# Varying a minibinder against the copper chaperone PCu(A)C

The target is PCu(A)C, a copper chaperone from Avibacterium, and the sequence shown may be one domain of the protein. The binding site is a stretch of β-strands and loops that mixes hydrophobic and charged side chains, with a helical segment from the N-terminus alongside.

Target sequence: MKANKKQCLISTALFATLAIAAQAEILVSQASIAATQQAGEPSAIFMQLENNGNENVQLAFVESEIPARFALHGMQQGRMTDLNTIEIPAHQRLSLKHGGQHIMVFDLPNSLKQGETFPISLFFDNGEVVRTKAVVR

Starting binder, 74 residues: SPERGRRLLASFSPIVRAVLTKRVERLIAALGPHFGSSAEGKEQLVREIMELLRESGLGEESREAAAAIARELL

Structure prediction before any mutation:
Amino acid sequence: MKANKKQCLISTALFATLAIAAQAEILVSQASIAATQQAGEPSAIFMQLENNGNENVQLAFVESEIPARFALHGMQQGRMTDLNTIEIPAHQRLSLKHGGQHIMVFDLPNSLKQGETFPISLFFDNGEVVRTKAVVR
Amino acid sequence: SPERGRRLLASFSPIVRAVLTKRVERLIAALGPHFGSSAEGKEQLVREIMELLRESGLGEESREAAAAIARELL
């Protein structure tokens, strides 16, 4: 039997591992944005944030190529509150989730249909930028 | 317009302005030696900075504010 499939899989896996190691110290995963029915309807973005660095970082703001307004929100005593930043301590993981800290989205130009992707960029106080796509759910 | 960029910048919170300024300073340091010090060279540098910021996902209003920052630093 010929083993031609092993060559591609091994090379791809090794290259992907090296590419991950070259990324910024802040990782974003499982990014999602709530589906909407019509333009202008508010939405929310959720994600996992992991700080693999040795210093605390603060998420300062979120931007997108799609024109919308983003705000950092938290929950304090059952109420939604505006946050200036969201801190991710060194070597910690933080979940932005429903009922906790999250990113509000306003003034969307179109509805968001389930299964689509929404590009976002996260800007941190250490000058790092993490670009990702949120899945519309 | 330069006037619109300055107004937008003034409307940002201090931390957003600081983060944006830090990002622009890094780009000036990295790119500046490749552009002349003339008014034309500085404007070319501002345009290149704005294009790189667009590629990083910065929105139009924030890019206009960033251009105002860059012009103040140059």

Nothing here has been measured, as both structures and outcomes are computational predictions.

In the starting design, the binder's second helix lies across target Thr85, Phe61 and Val129. The end of its third helix, the following loop and the start of its fourth helix form hydrogen bonds to target Arg131, Ser121 and Glu63. Each variant is compared with its parent, the best design so far.

## I15M and V16N

What happens when methionine and asparagine replace two branched residues in helix 2? The pair is predicted to be deleterious. In the parent, binder Ile15 rests against target Thr85, and binder Val16 against target Phe61. The variant cannot be placed reliably on the target. Disrupted hydrophobic packing is a plausible cause, though neither substitution can be singled out.

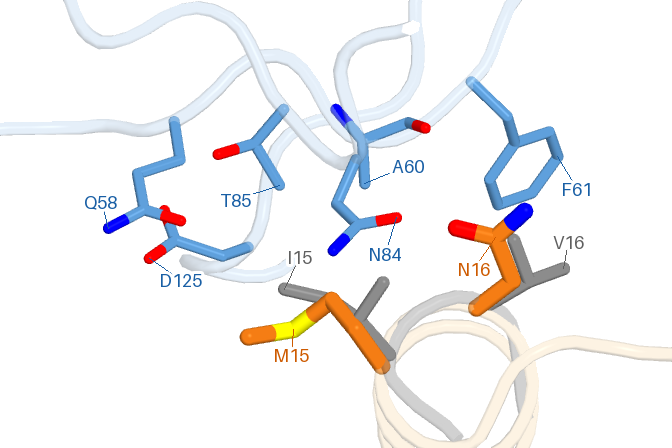
I15M and V16N laid onto the parent's pose, with old side chains in gray, new ones in orange and target residues, including Phe61 and Thr85, in blue. These views use one predicted model apiece and draw its polar contacts as dashes; the text follows the consensus of the predictions, so the two can differ.

## E55A

What does trimming a glutamate in helix 3 to alanine do? It is predicted to be neutral, and the parent stays. Binder Glu55 hydrogen-bonds to target Arg131 through its backbone, and alanine makes the same bond. The acidic side chain therefore seems to add little, despite the positive charge nearby.

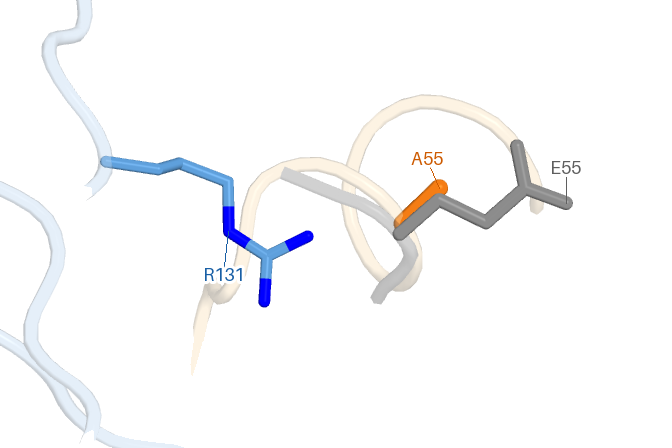
The E55A substitution beside target Arg131.

## K22I and S56A

How does the binder fare with isoleucine for lysine in helix 2 and alanine for serine in helix 3? The result is a large predicted gain, and both substitutions are carried forward.

Binder Lys22 hydrogen-bonds to the backbone of target Asp125, whereas isoleucine only grazes target Asp125 and Gly127. Binder Ala56 keeps the backbone bond to target Ser121. The new contacts lie elsewhere: binder Arg23 meets target Phe123, and binder Arg26 forms a salt bridge with target Glu128. Helix 2 may be settling more favorably, but the credit cannot be divided between the substitutions.

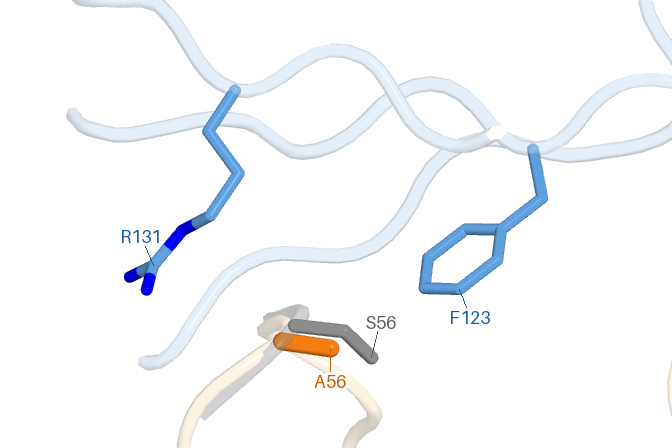
The S56A substitution with target Phe123 and Arg131.

## R23L

What if an arginine in helix 2 becomes leucine? This variant is predicted to bind much more tightly and becomes the parent.

Binder Arg23 lies against target Phe123 and Val129 and hydrogen-bonds to the backbone of target Gly127. Leucine gives up that bond but keeps the packing, probably covering the hydrophobic patch without the cost of partly burying a charge. Binder Leu31 and Glu48 also gain contact with target Ile10, as does binder Leu52 with target Leu14. The salt bridge from binder Arg26 to target Glu128 disappears, so it seems dispensable.

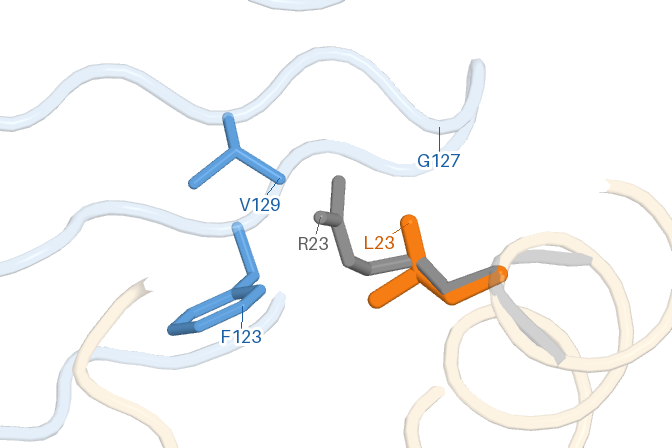
R23L with target Phe123, Gly127 and Val129, the old binder laid onto the new pose.

## G57I

How does isoleucine compare with glycine in the loop after helix 3? It underperforms badly in silico. Binder Gly57 brushes target Glu63, Ser64, Glu65, Ser121 and Phe123, while the variant has no dependable binding position. Glycine needs little room and allows backbone angles that other residues resist, and either property could matter here.

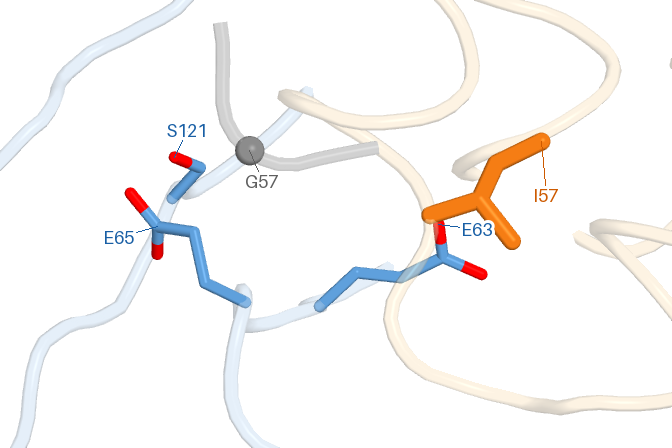
G57I laid onto the parent's pose, near target Glu63, Glu65 and Ser121.

## V16Y and L27Y

What comes of placing two tyrosines in helix 2? A large predicted loss follows. Binder Tyr16 retains valine's contact with target Phe61 and adds a hydrogen bond to target Glu63. Binder Tyr27, however, loses leucine's contact with target Leu14, and binder Glu48 and Leu52 part from target Ile10 and Leu14. The bulky rings may disturb the fit, though either could be responsible.

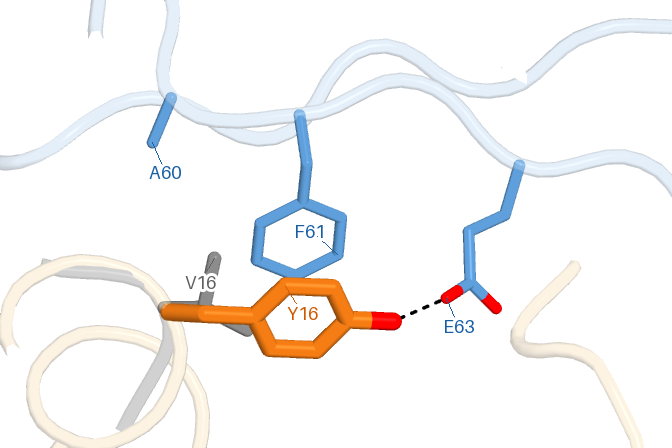
The V16Y substitution with target Ala60, Phe61 and Glu63.

## L20M and F35V

What about methionine in helix 2 together with valine in the following loop? The variant is predicted to bind more weakly. Binder Met20 sits against target Phe61, which leucine only skims in the parent, and binder Leu58 gains contact with target Glu63. Meanwhile, binder Val35 loses phenylalanine's packing against target Ile10. That loss may outweigh the additions, but the two substitutions are not tested separately.

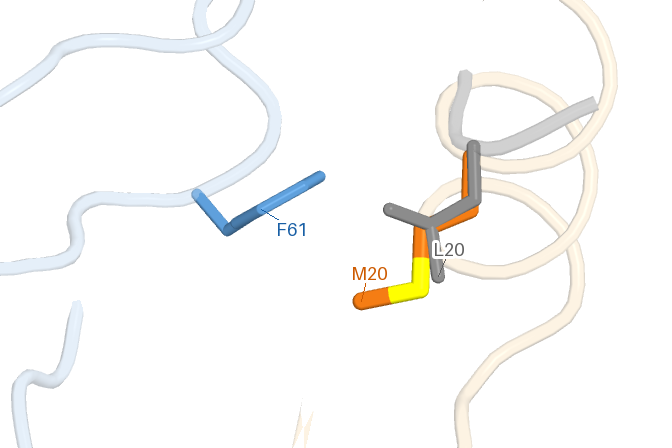
The L20M substitution beside target Phe61.

## A30T and L52D

How do a threonine in helix 2 and an aspartate in helix 3 affect the design? Together they are predicted to be neutral, and neither is kept. Binder Ala30 lightly touches target Ala13 and Thr17, whereas threonine packs against target Ala16. Binder Asp52 loses leucine's contact with target Leu14, the pose shifts, and binder Leu31 and Glu48 leave target Ile10. These contacts with the target's N-terminal segment appear replaceable.

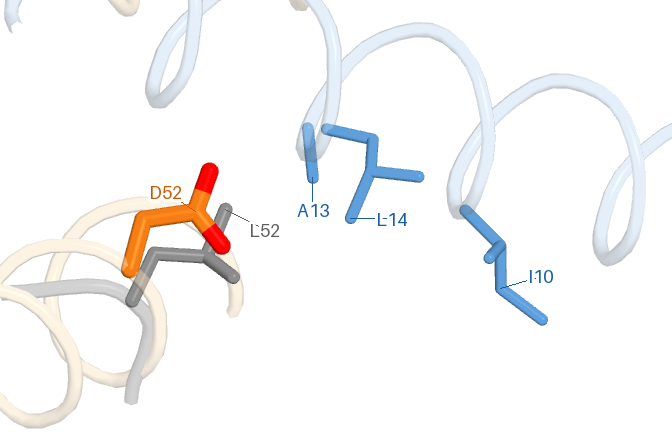
The L52D substitution with target Ile10, Ala13 and Leu14.

## L58V

What does shortening the leucine in the loop after helix 3 do? It is predicted to be strongly deleterious. Binder Leu58 spans target Phe61 and Phe123, while valine reaches only Phe123. Binder Glu48 also loses target Ile10. Both side chains are hydrophobic, so leucine's length and shape probably matter for bridging the aromatic rings.

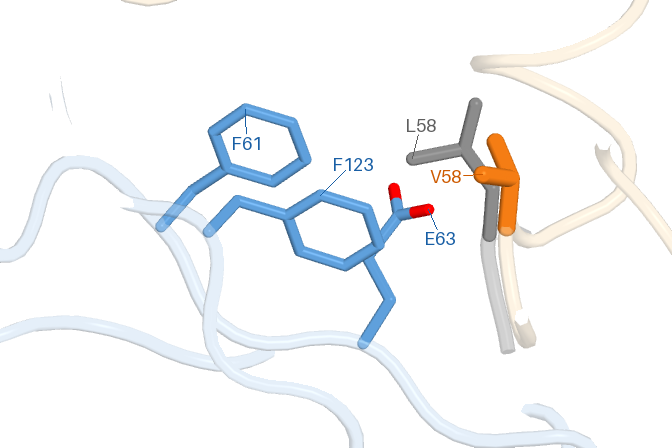
The L58V substitution with target Phe61, Glu63 and Phe123.

## A56Q

What changes with glutamine at the end of helix 3? There is no clear predicted gain or loss, so alanine stays. Binder Gln56 preserves the backbone bond to target Ser121 and adds packing against target Phe15, while binder Glu48 and Leu52 lose target Ile10 and Leu14. This looks like an even trade of peripheral contacts.

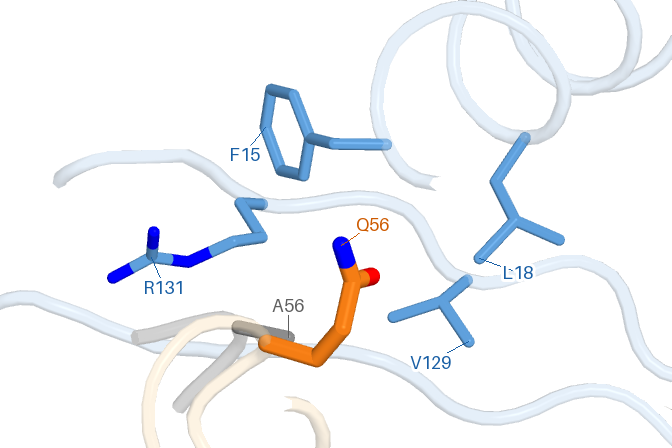
The A56Q substitution with target Phe15, Leu18, Val129 and Arg131.

## I15N

How does asparagine compare with isoleucine early in helix 2? Binding is predicted to be much weaker. Binder Ile15 packs against target Thr85, whereas asparagine makes only glancing contact with target Asn84 and Thr85. Although threonine is polar, it has a methyl group, and a branched hydrocarbon probably suits that surface better than an amide does.

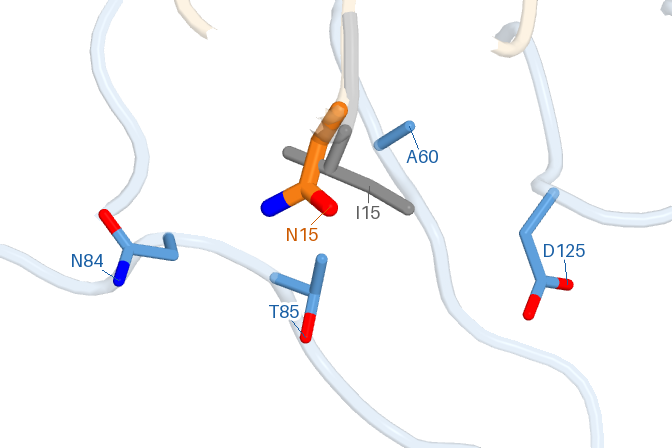
The I15N substitution with target Ala60, Asn84, Thr85 and Asp125.

## L23W

What if binder Leu23 in helix 2 grows into tryptophan? The variant underperforms by a wide margin in silico. Tryptophan keeps the contacts with target Phe123 and Val129 and adds target Leu18. Binder Arg26 loses its hydrogen bond to the backbone of target Asn126 but gains packing against target Gly127, and binder Leu58 picks up target Glu63. These contacts do not explain so large a loss, though the ring may be too big to sit comfortably.

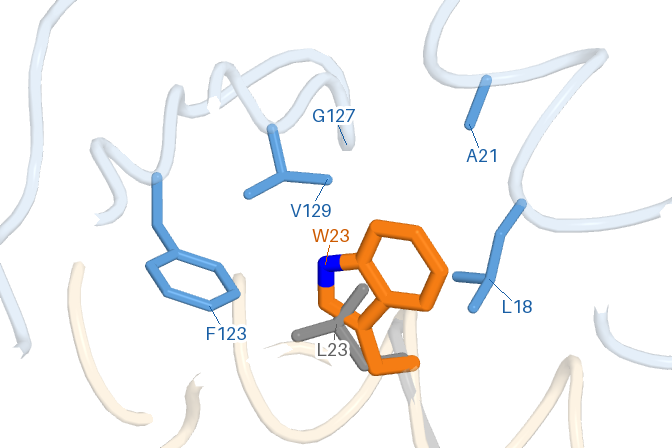
The L23W substitution with target Leu18, Phe123, Gly127 and Val129.

## V16K

What does lysine do in place of a valine in helix 2? It is predicted to be beneficial, and this variant becomes the parent. Like valine, binder Lys16 rests on target Phe61, but it also forms a salt bridge with target Glu63. Lysine seems to suit both neighbors, offering a hydrocarbon stem to the ring and a positive tip to the acid.

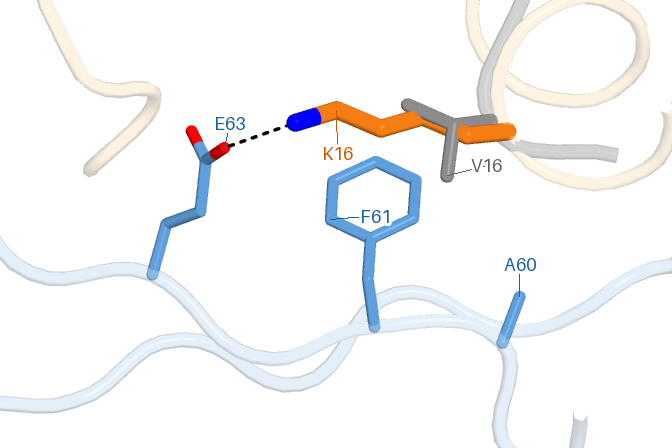
The V16K substitution with target Ala60, Phe61 and Glu63.

## A56L

How does leucine fare at the end of helix 3? It performs about as well as the parent in silico and is not kept. Binder Leu56 makes the same backbone hydrogen bond to target Ser121 as alanine. Together with the glutamine variant, this suggests that the position works mainly through its backbone.

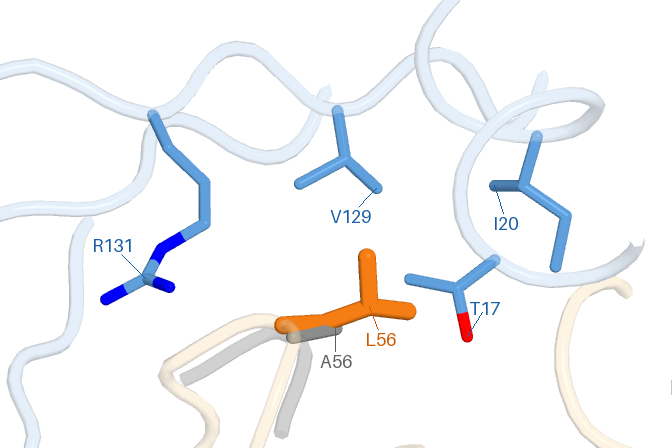
The A56L substitution with target Thr17, Ile20, Val129 and Arg131.

## G57Y and L58R

What happens when tyrosine and arginine enter the loop after helix 3? The predicted loss is large. In the parent, binder Gly57 lies lightly against the target and binder Leu58 bridges target Phe61 and Phe123. No reliable pose emerges for the variant. Crowding at the glycine position or a charge on the hydrophobic patch could each account for this, in line with the earlier single substitutions.

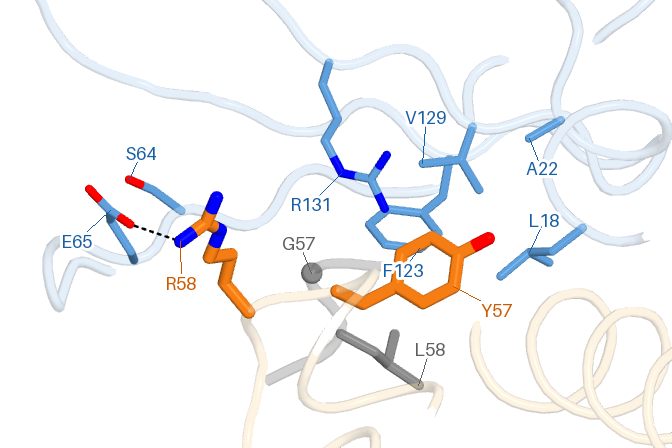
G57Y and L58R laid onto the parent's pose, near target Ser64, Glu65, Phe123 and Arg131.

## K16I

What if binder Lys16 in helix 2 becomes isoleucine? The substitution is predicted to be deleterious. Isoleucine still packs against target Phe61 but cannot form the salt bridge with target Glu63. This supports the inference that the charge pair gives lysine its advantage over valine and isoleucine.

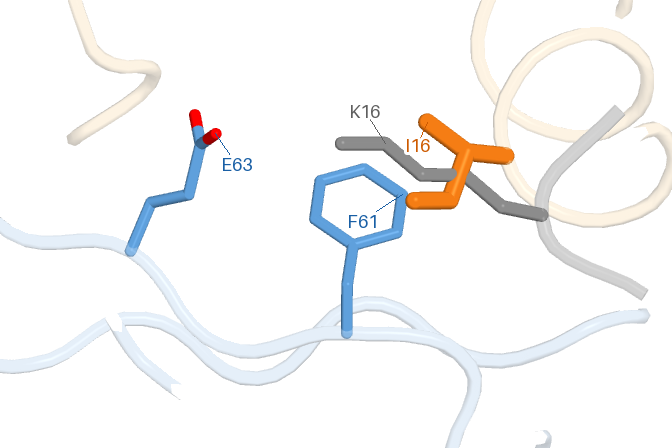
The K16I substitution with target Phe61 and Glu63.

## L52I

What does exchanging a leucine in helix 3 for its isomer do? The effect is predicted to be neutral, and the parent stays. In this parent, binder Leu52 contacts target Thr12, while isoleucine contacts target Leu14. As with the aspartate variant, the position seems to need no particular partner.

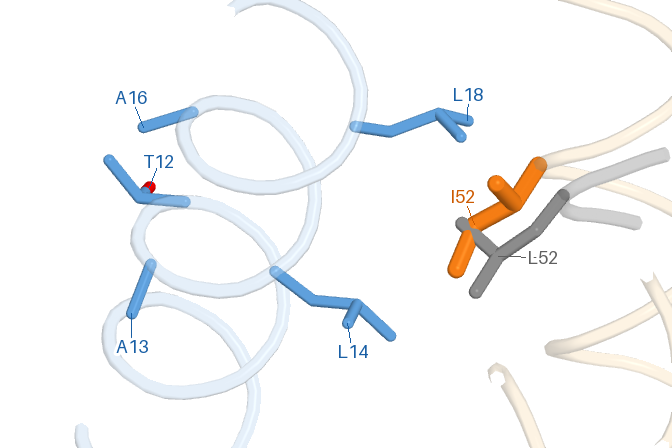
The L52I substitution with target Thr12, Ala13, Leu14, Ala16 and Leu18.

## The final design and what the target favors

The best design is the V16K variant, which also carries K22I, R23L and S56A. It far outperforms the start in silico, and its interface is predicted with confidence.

Final binder: SPERGRRLLASFSPIKRAVLTILVERLIAALGPHFGSSAEGKEQLVREIMELLREAGLGEESREAAAAIARELL

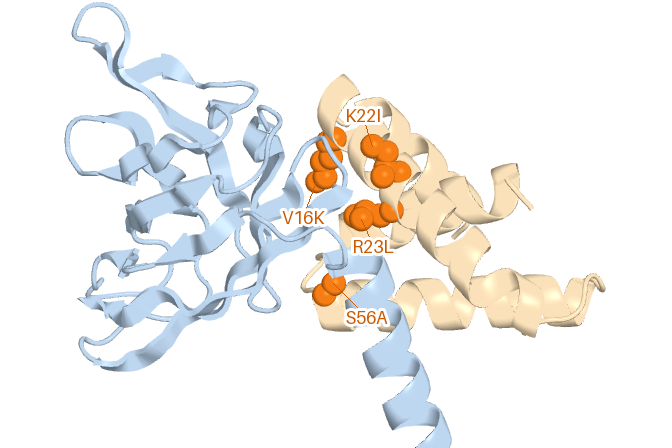
The final complex, with the target in pale blue, the binder in pale orange and the side chains changed by V16K, K22I, R23L and S56A as orange spheres.

The predictions favor medium-sized hydrophobic side chains over target Phe61, Phe123 and Val129. Binder Leu23 covers target Phe123 and Val129, and fares much better there than charged arginine or bulky tryptophan. Binder Leu58 bridges the two phenylalanines, which the shorter valine does not. Binder Val19 and Leu20 add to the cover on target Phe61, and binder Ile15 extends the packing to target Ala60 and Thr85.

Around this patch, the predictions favor lysine at binder position 16, where it reaches both target Phe61 and Glu63. That glutamate also accepts hydrogen bonds from binder Ser62 and the backbone of binder Gly59, while binder Arg26 bonds to the backbone of target Asn126 and Gly127. Binder positions 55 and 56 bond through their own backbones and tolerate different side chains. Contacts with the target's N-terminal segment come and go, making them a poor guide to the outcome.

The changes to avoid, according to the predictions, are a small polar residue at binder position 15, loss of the positive charge at 16, arginine or a large ring at 23, a bulky replacement for glycine at 57 and a shorter side chain at 58.